Fitting a nanobody to an NADPH-dependent F420 reductase

This site on a bacterial NADPH-dependent F420 reductase posed a problem of mixed chemistry. A helical stretch offered leucine, isoleucine, tryptophan and methionine side chains, a neighboring loop offered backbone groups for hydrogen bonding, and charges of both signs lay among them. A binder had to cover the greasy surface while compensating the polar groups for any water it displaced.

Target sequence: MQSWLPEARVVKTLNQVGAEIMADTSGFPVPPVQFMASNDDKAKQVVAALLTDLGFDPLDAGDLTKARLLEPFALTWINQALMQGKGRDWAFGAMSRAGQ

Starting nanobody: QVQLQESGGGLVQAGGSLRLSCAASGTLDGILVLGWYRQAPGKERELVAGITDEGYTIYADSVKSRFTISRDNAKNTVYLQMNSLKPEDTAVYYCAAFNEYTHRVAYWGQGTQVTVSS

Predicted starting complex, target first:
């Protein structure tokens, strides 16, 4: 797990899609998910607003201890893209039942 | 910048074992996954194993249960233990470091040859 620390509050995010989706989120039926893990709730609010502006669905994963869960999540994307033939032009979406 | 140096390749009989090492020098900032690719003659490189900072792993179906990836974070070294080797495992093996944010390979090693004879 790596983070940028010198002068920034730590929010673990942006490791859940490939470069193509990071550059362009258009064309999906729902916004691609980006989980955020941080001990700083105000930093997560700022990051959530930025992710929304970029076309993602920001989901609060909790404090920084949850960042370790995002590691196997990243591997799941890599597995599907690089080992299972799905390619790089896809992302996870979160769907709730209607009326929930 | 990161430099990756593989070692441990060589000639081995079918059914044998070999252990590859990849020493990483420099800062691994922005790198979540270290992995091994291989390239057989006339084929494209393929990802065969990957490991995260916390030790979560993935394996290609063709090497599952025969290969084990591990890492020593104190030494910035990743290992590939290859057991029950087959002639079809003959390839140049490359260490790779993935950019965390793009999931593209940011750094490649120079490669180490593994040759499995029948």
């Amino acid at each position: 797990m790596q983070s940028w620390l010198p002068e920034a509050r730590v929010v673990k995010t942006l490791n859940q899609v490939g470069a193509e989706i990071m550059a362009d989120t258009s064309g999906f039926p729902v916004p691609p998910v980006q989980f955020m893990a941080s001990n700083d709730d105000k930093a997560k609010q700022v990051v959530a607003a930025l992710l929304t502006d970029l076309g993602f669905d920001p989901l609060d994963a909790g404090d920084l201890t949850k960042a370790r869960l995002l590691e196997p999540f990243a591997l799941t994307w890599i597995n599907q893209a690089l080992m299972q033939g799905k390619g790089r032009d896809w992302a996870f979406g979160a769907m709730s039942r209607a009326g929930q | 910048q990161v430099q990756l140096q593989e070692s441990g390749g060589g000639l081995v009989q079918a059914g044998g074992s070999l252990r590859l090492s990849c020493a990483a020098s420099g800062t691994l900032d922005g790198i979540l996954v270290l992995g091994w690719y291989r390239q057989a003659p006339g084929k494209e490189r393929e990802l065969v194993a990957g490991i995260t900072d916390e030790g979560y792993t993935i394996y290609a179906d063709s090497v599952k249960s025969r290969f084990t990836i591990s890492r020593d974070n104190a030494k910035n070294t990743v290992y590939l233990q290859m057991n029950s080797l087959k002639p079809e495992d003959t390839a140049v093996y490359y260490c790779a470091a993935f950019n965390e944010y793009t999931h593209r390979v940011a750094y490649w090693g120079q490669g180490t040859q593994v040759t499995v004879s029948s």

All structures and binding effects here were computed rather than measured, and they may be mistaken. A script chose the substitutions, and each trial was built on and compared with the current lead, the best design up to that point. Numbering runs sequentially along each chain and follows no antibody scheme.

In the starting model, the nanobody's first two binding loops, CDR1 and CDR2, lay against the target's helical stretch, as did framework residue L47. The third loop, CDR3, reached across to target residues K12 through E20.

The first trial, F98I in CDR3, gave higher predicted affinity. The phenylalanine had rested on target L82, whereas the smaller isoleucine only grazed target I78. Elsewhere, binder L32 gained contact with target A74, binder Y101 reached target N15, and binder H103 formed a hydrogen bond to the backbone of target V17, while some contacts with target E71 and L75 disappeared. Removing the ring may have let the loops settle differently. This variant became the current lead.

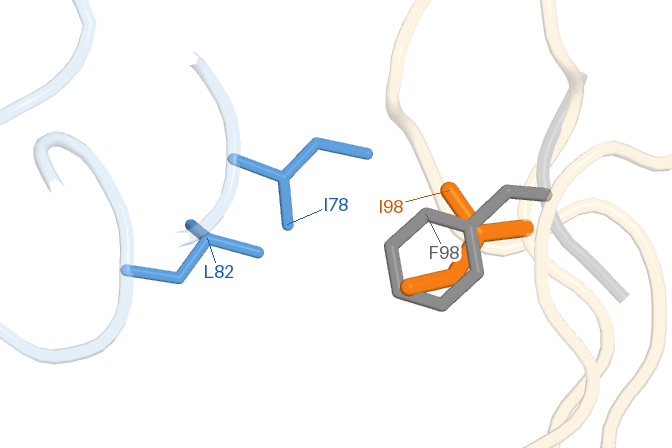
F98I beside target I78 and L82, with the old side chain in gray, the new one in orange and target residues in blue. In every panel, a dashed line is a polar contact in that particular model; only those that persist from model to model count as bonds in the text.

E54D, in CDR2, left predicted affinity about the same, so the lead stood. Shortening the acid removed a salt bridge to target R68 and kept a negative charge near target E71. The bridge apparently contributed little on balance.

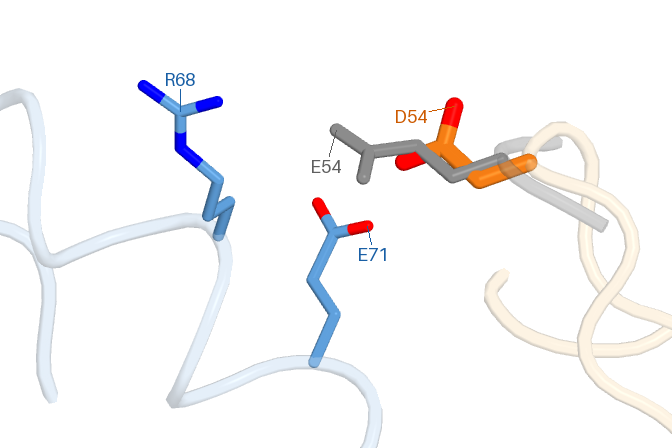
E54D with target R68 and E71.

With V33W/Y56E/Y59F, the modelled interaction became much weaker. The tryptophan in CDR1 pressed against target L75 and I78, which valine had only brushed. In CDR2, position 56 gave up its packing against target P72, while position 59 stayed at the edge of target M83. Binder L32 gained contact with target L75 as binder I58 lost it. Crowding by the tryptophan was one possible cause, but the substitutions were not separated.

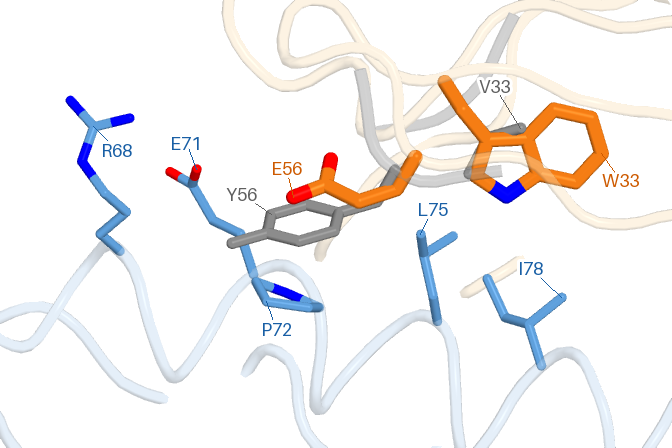
Y56E and V33W with target R68, E71, P72, L75 and I78.

R104K, in CDR3, had essentially no predicted effect. Lysine preserved the salt bridge to target E20 and traded contact with target A19 for contact with R88. One long, basic side chain seemed to serve as well as the other, and the lead kept its arginine.

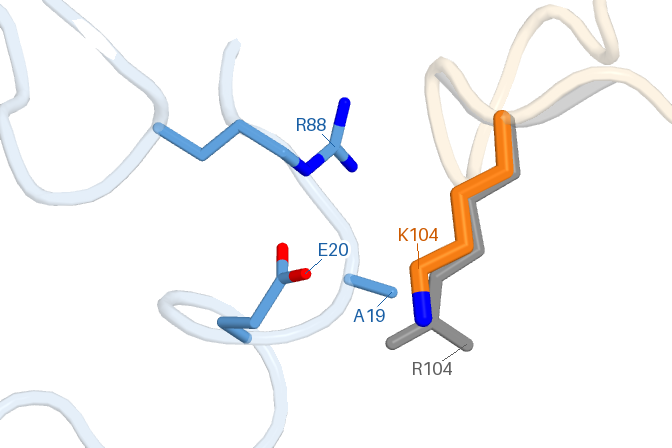
R104K with target A19, E20 and R88.

The CDR2 substitution I58V was computed to be neutral and was not kept. Though a carbon shorter, valine still met target L75 and M83 and also reached N79, while binder H103 lost its hydrogen bond to target V17. Either branched hydrocarbon appeared to suit this largely nonpolar patch.

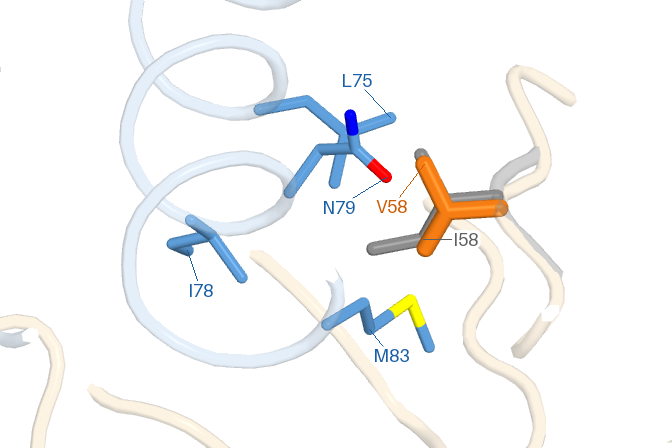
I58V with target L75, I78, N79 and M83.

L32I/V33I/I58K was far inferior by the score. In the lead, binder L32 had touched target E71 and A74, binder V33 had skimmed target L75 and I78, and binder I58 had covered target L75 and M83. The variant could not be placed reliably, so its contacts were unknown. Burying a lysine against nonpolar side chains would be costly, although the CDR1 changes may also have mattered.

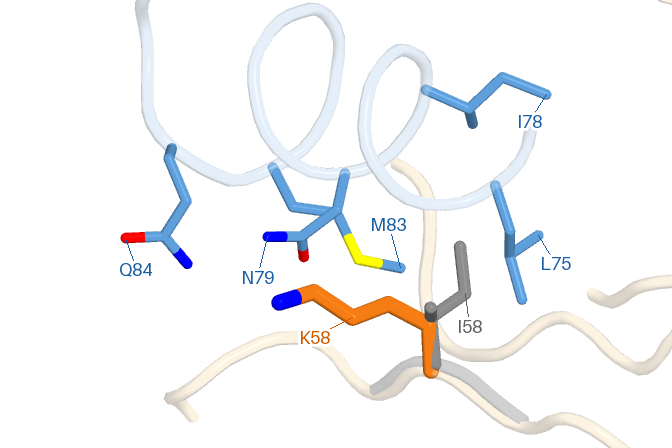
I58K, laid onto the earlier design's pose, with target L75, I78, N79, M83 and Q84.

For L32G/T57R/E100D, predicted affinity hardly moved, and the lead was retained. Glycine gave up the leucine's contacts with target E71 and A74, and position 57 remained marginal to target L75. In CDR3, aspartate lost the hydrogen bond to target N15 but kept the salt bridge to target K12. New CDR2 contacts with target E71 and N79 may have offset the losses.

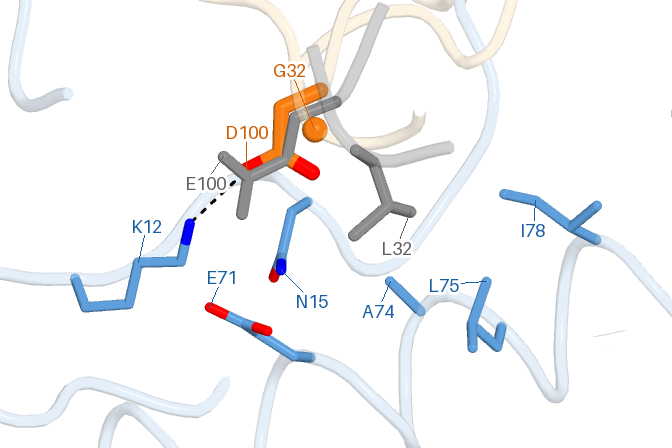
E100D and L32G with target K12, N15, E71, A74, L75 and I78.

The predicted effect of L32Y/E54L/H103Y was negative. Binder Y32 spread over more of the target and made hydrogen bonds to the helix backbone, while binder L54 touched target R68 without the former salt bridge. Tyrosine at 103 lost the histidine's hydrogen bond to target V17 and its contact with G18. Binder E100, though unchanged, lost its salt bridge to target K12 and its hydrogen bond to N15. The larger rings may have bought packing at the expense of more valuable polar contacts.

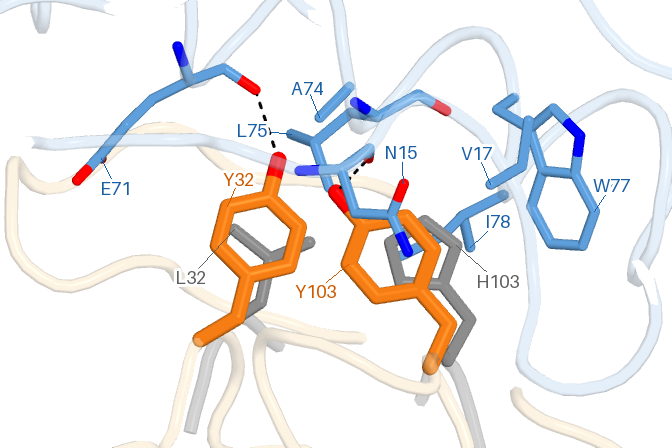
H103Y and L32Y with target N15, V17, E71, A74, L75, W77 and I78.

Y56D, in CDR2, made the modelled interaction stronger. The tyrosine had lain against target P72, whereas aspartate only skimmed P72 and L75, and binder I58 gained contact with target N79. These small shifts did not clearly explain the gain, though attraction to the nearby target R68 might have helped. Y56D joined F98I in the current lead.

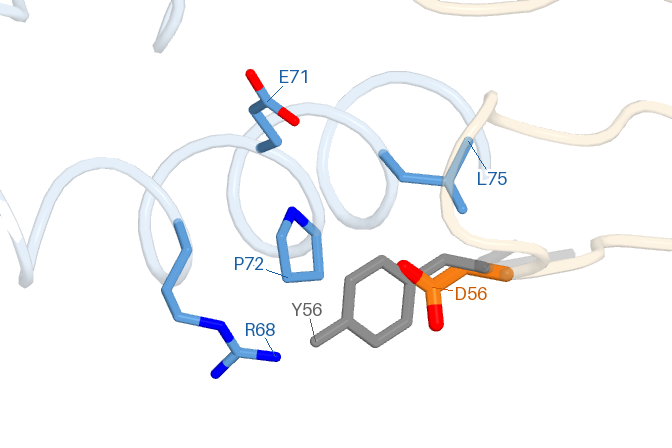
Y56D with target R68, E71, P72 and L75.

Y59R/E100R/H103W was computed to be strongly unfavorable. Position 59 stayed peripheral. Reversing the charge at 100 replaced the links to target K12 and N15 with a salt bridge to target E71. Tryptophan at 103 still touched the target loop but lacked the histidine's hydrogen bonds to the N15 and V17 backbone. Losing these CDR3 polar contacts probably outweighed the new bridge.

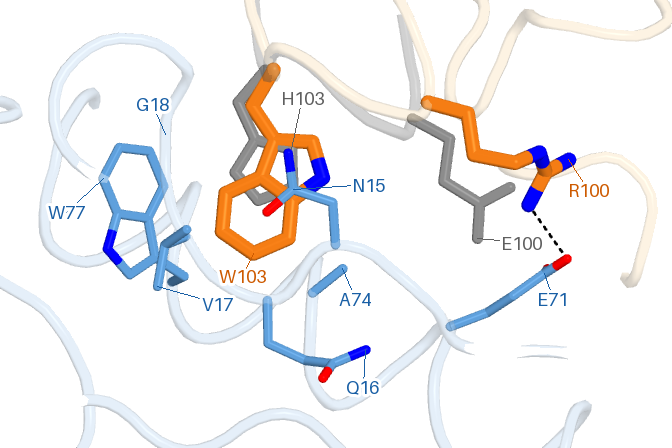
H103W and E100R with target N15, Q16, V17, G18, E71, A74 and W77.

With E100S alone, predicted affinity was much lower. Glutamate had formed a salt bridge with target K12 and a hydrogen bond with N15, but the short, neutral serine scarcely reached target L14 and N15. Relieving the like-charge pairing with target E71 was apparently poor compensation.

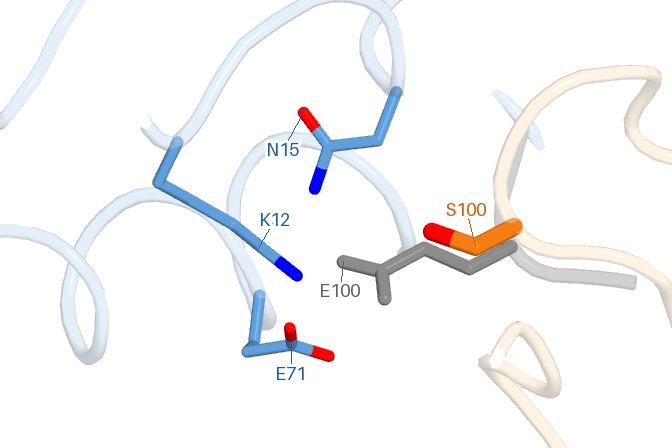
E100S with target K12, N15 and E71.

E100M had a large negative predicted effect. Methionine has roughly the reach of glutamate, yet it made only glancing contact with target K12, L14 and N15. Together with the serine result and the aspartate tolerated in an earlier combination, this suggested that negative charge mattered more here than length.

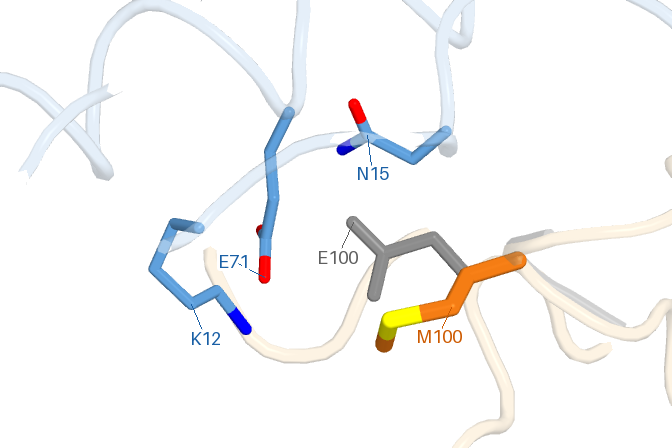
E100M with target K12, N15 and E71.

R104L left the modelled interaction about as strong as before, and the lead did not change. Leucine lost the salt bridge to target E20 and the contact with A19, but it rested against target R88 without bringing a positive charge alongside it. Lost attraction and relieved repulsion may have cancelled.

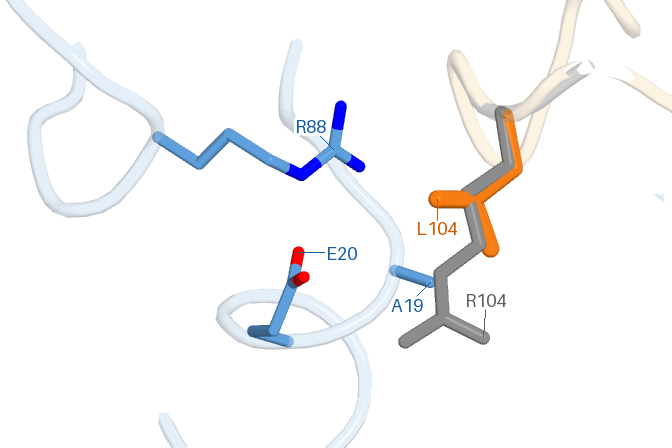
R104L with target A19, E20 and R88.

E54D, now tried in the presence of Y56D, was level with the current lead by the score and was set aside. Here the glutamate made only faint contact with target R68 and E71, so there seemed little to lose. The aspartate sat near the like charge of target E71 at no evident cost.

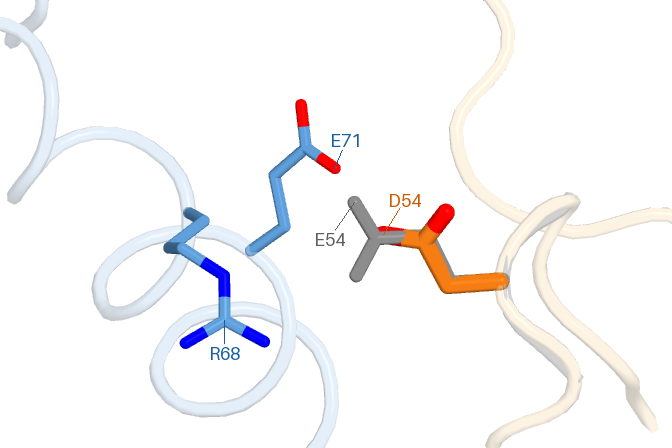
E54D beside target R68 and E71.

G30S, in CDR1, made no appreciable difference to predicted affinity and was not adopted in this trial. Neither glycine nor serine held a consistent contact with the target, which fit a position outside the interface.

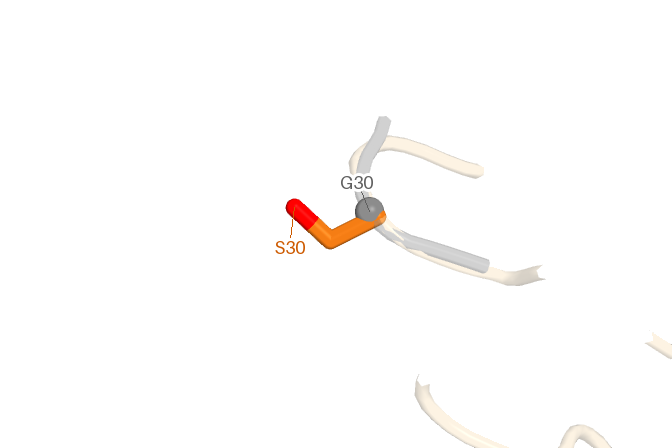
G30S, with no target residue close enough to be drawn.

G30S/D53R/R104L was computed to be favorable. Serine again stayed clear of the target, and leucine again leaned on target R88. In CDR2, arginine at 53 found no lasting partner, but it replaced an acid that had sat close to target E71, and binder D56 gained a salt bridge to target R68. Because the other substitutions had each been neutral alone, relief of repulsion by D53R was a plausible explanation, though a combined effect could not be excluded. All three passed into the current lead.

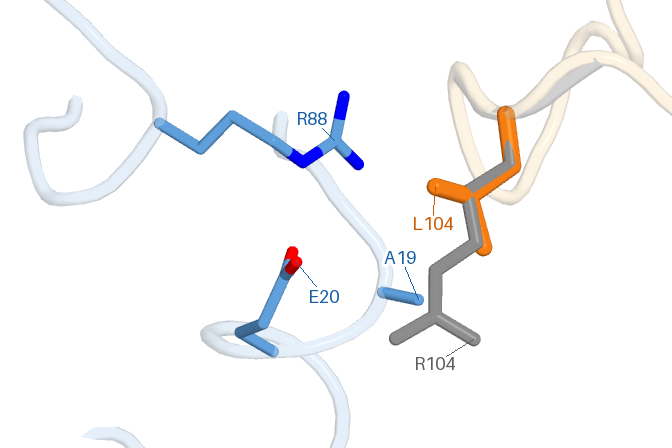
R104L beside target A19, E20 and R88.

Predicted affinity for L32E/I58Y/H103P was far lower. No dependable bound arrangement emerged, so only the old contacts offered clues. Glutamate at 32 would bring a like charge toward target E71, and tyrosine at 58 might crowd target L75, N79 and M83. Proline could not reproduce the histidine's side-chain hydrogen bonding and might also distort CDR3. Any of these could have contributed.

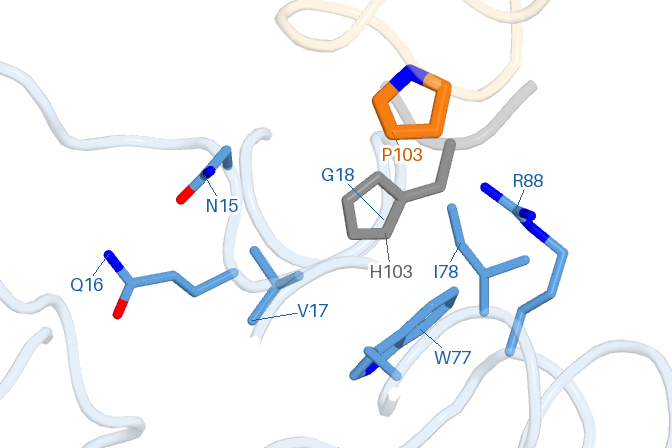
H103P, laid onto the earlier design's pose, with target N15, Q16, V17, G18, W77, I78 and R88.

The best design overall carried G30S/D53R/Y56D/F98I/R104L. Its predicted affinity was much higher than that of the starting nanobody, and its interface was modelled with confidence.

Final sequence: QVQLQESGGGLVQAGGSLRLSCAASGTLDSILVLGWYRQAPGKERELVAGITREGDTIYADSVKSRFTISRDNAKNTVYLQMNSLKPEDTAVYYCAAINEYTHLVAYWGQGTQVTVSS

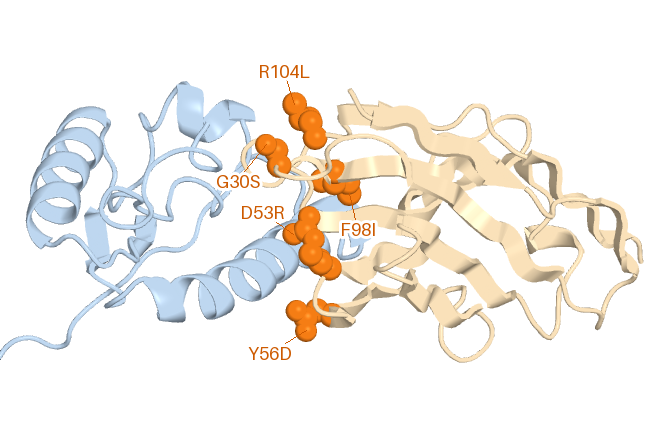
The whole final complex, with the target in pale blue, the binder in pale orange and side chains that differ from the start as orange spheres.

The predictions most clearly favored an acid at binder position 100, paired with target K12. They also appeared to favor histidine at 103, bonded to the backbone of target N15 and V17 and nestled against W77 and I78, although it was only ever replaced alongside other residues. Between them, binder Y101 met target K12, L14 and N15, and binder T102 made a backbone hydrogen bond with target A19. On the helical stretch, a modest branched hydrocarbon at binder 58 suited target L75 and M83, while binder L47, never varied, covered target L82 and M83.

Around that core, the models preferred isoleucine to phenylalanine at binder 98, aspartate to tyrosine at 56, and possibly the removal of the acid at 53. Binder positions 30, 54 and 104 tolerated the single changes tried. The predictions argued against neutralizing position 100 and, less certainly, against putting a charge at 58 or larger rings at 32, 33, 58 and 103.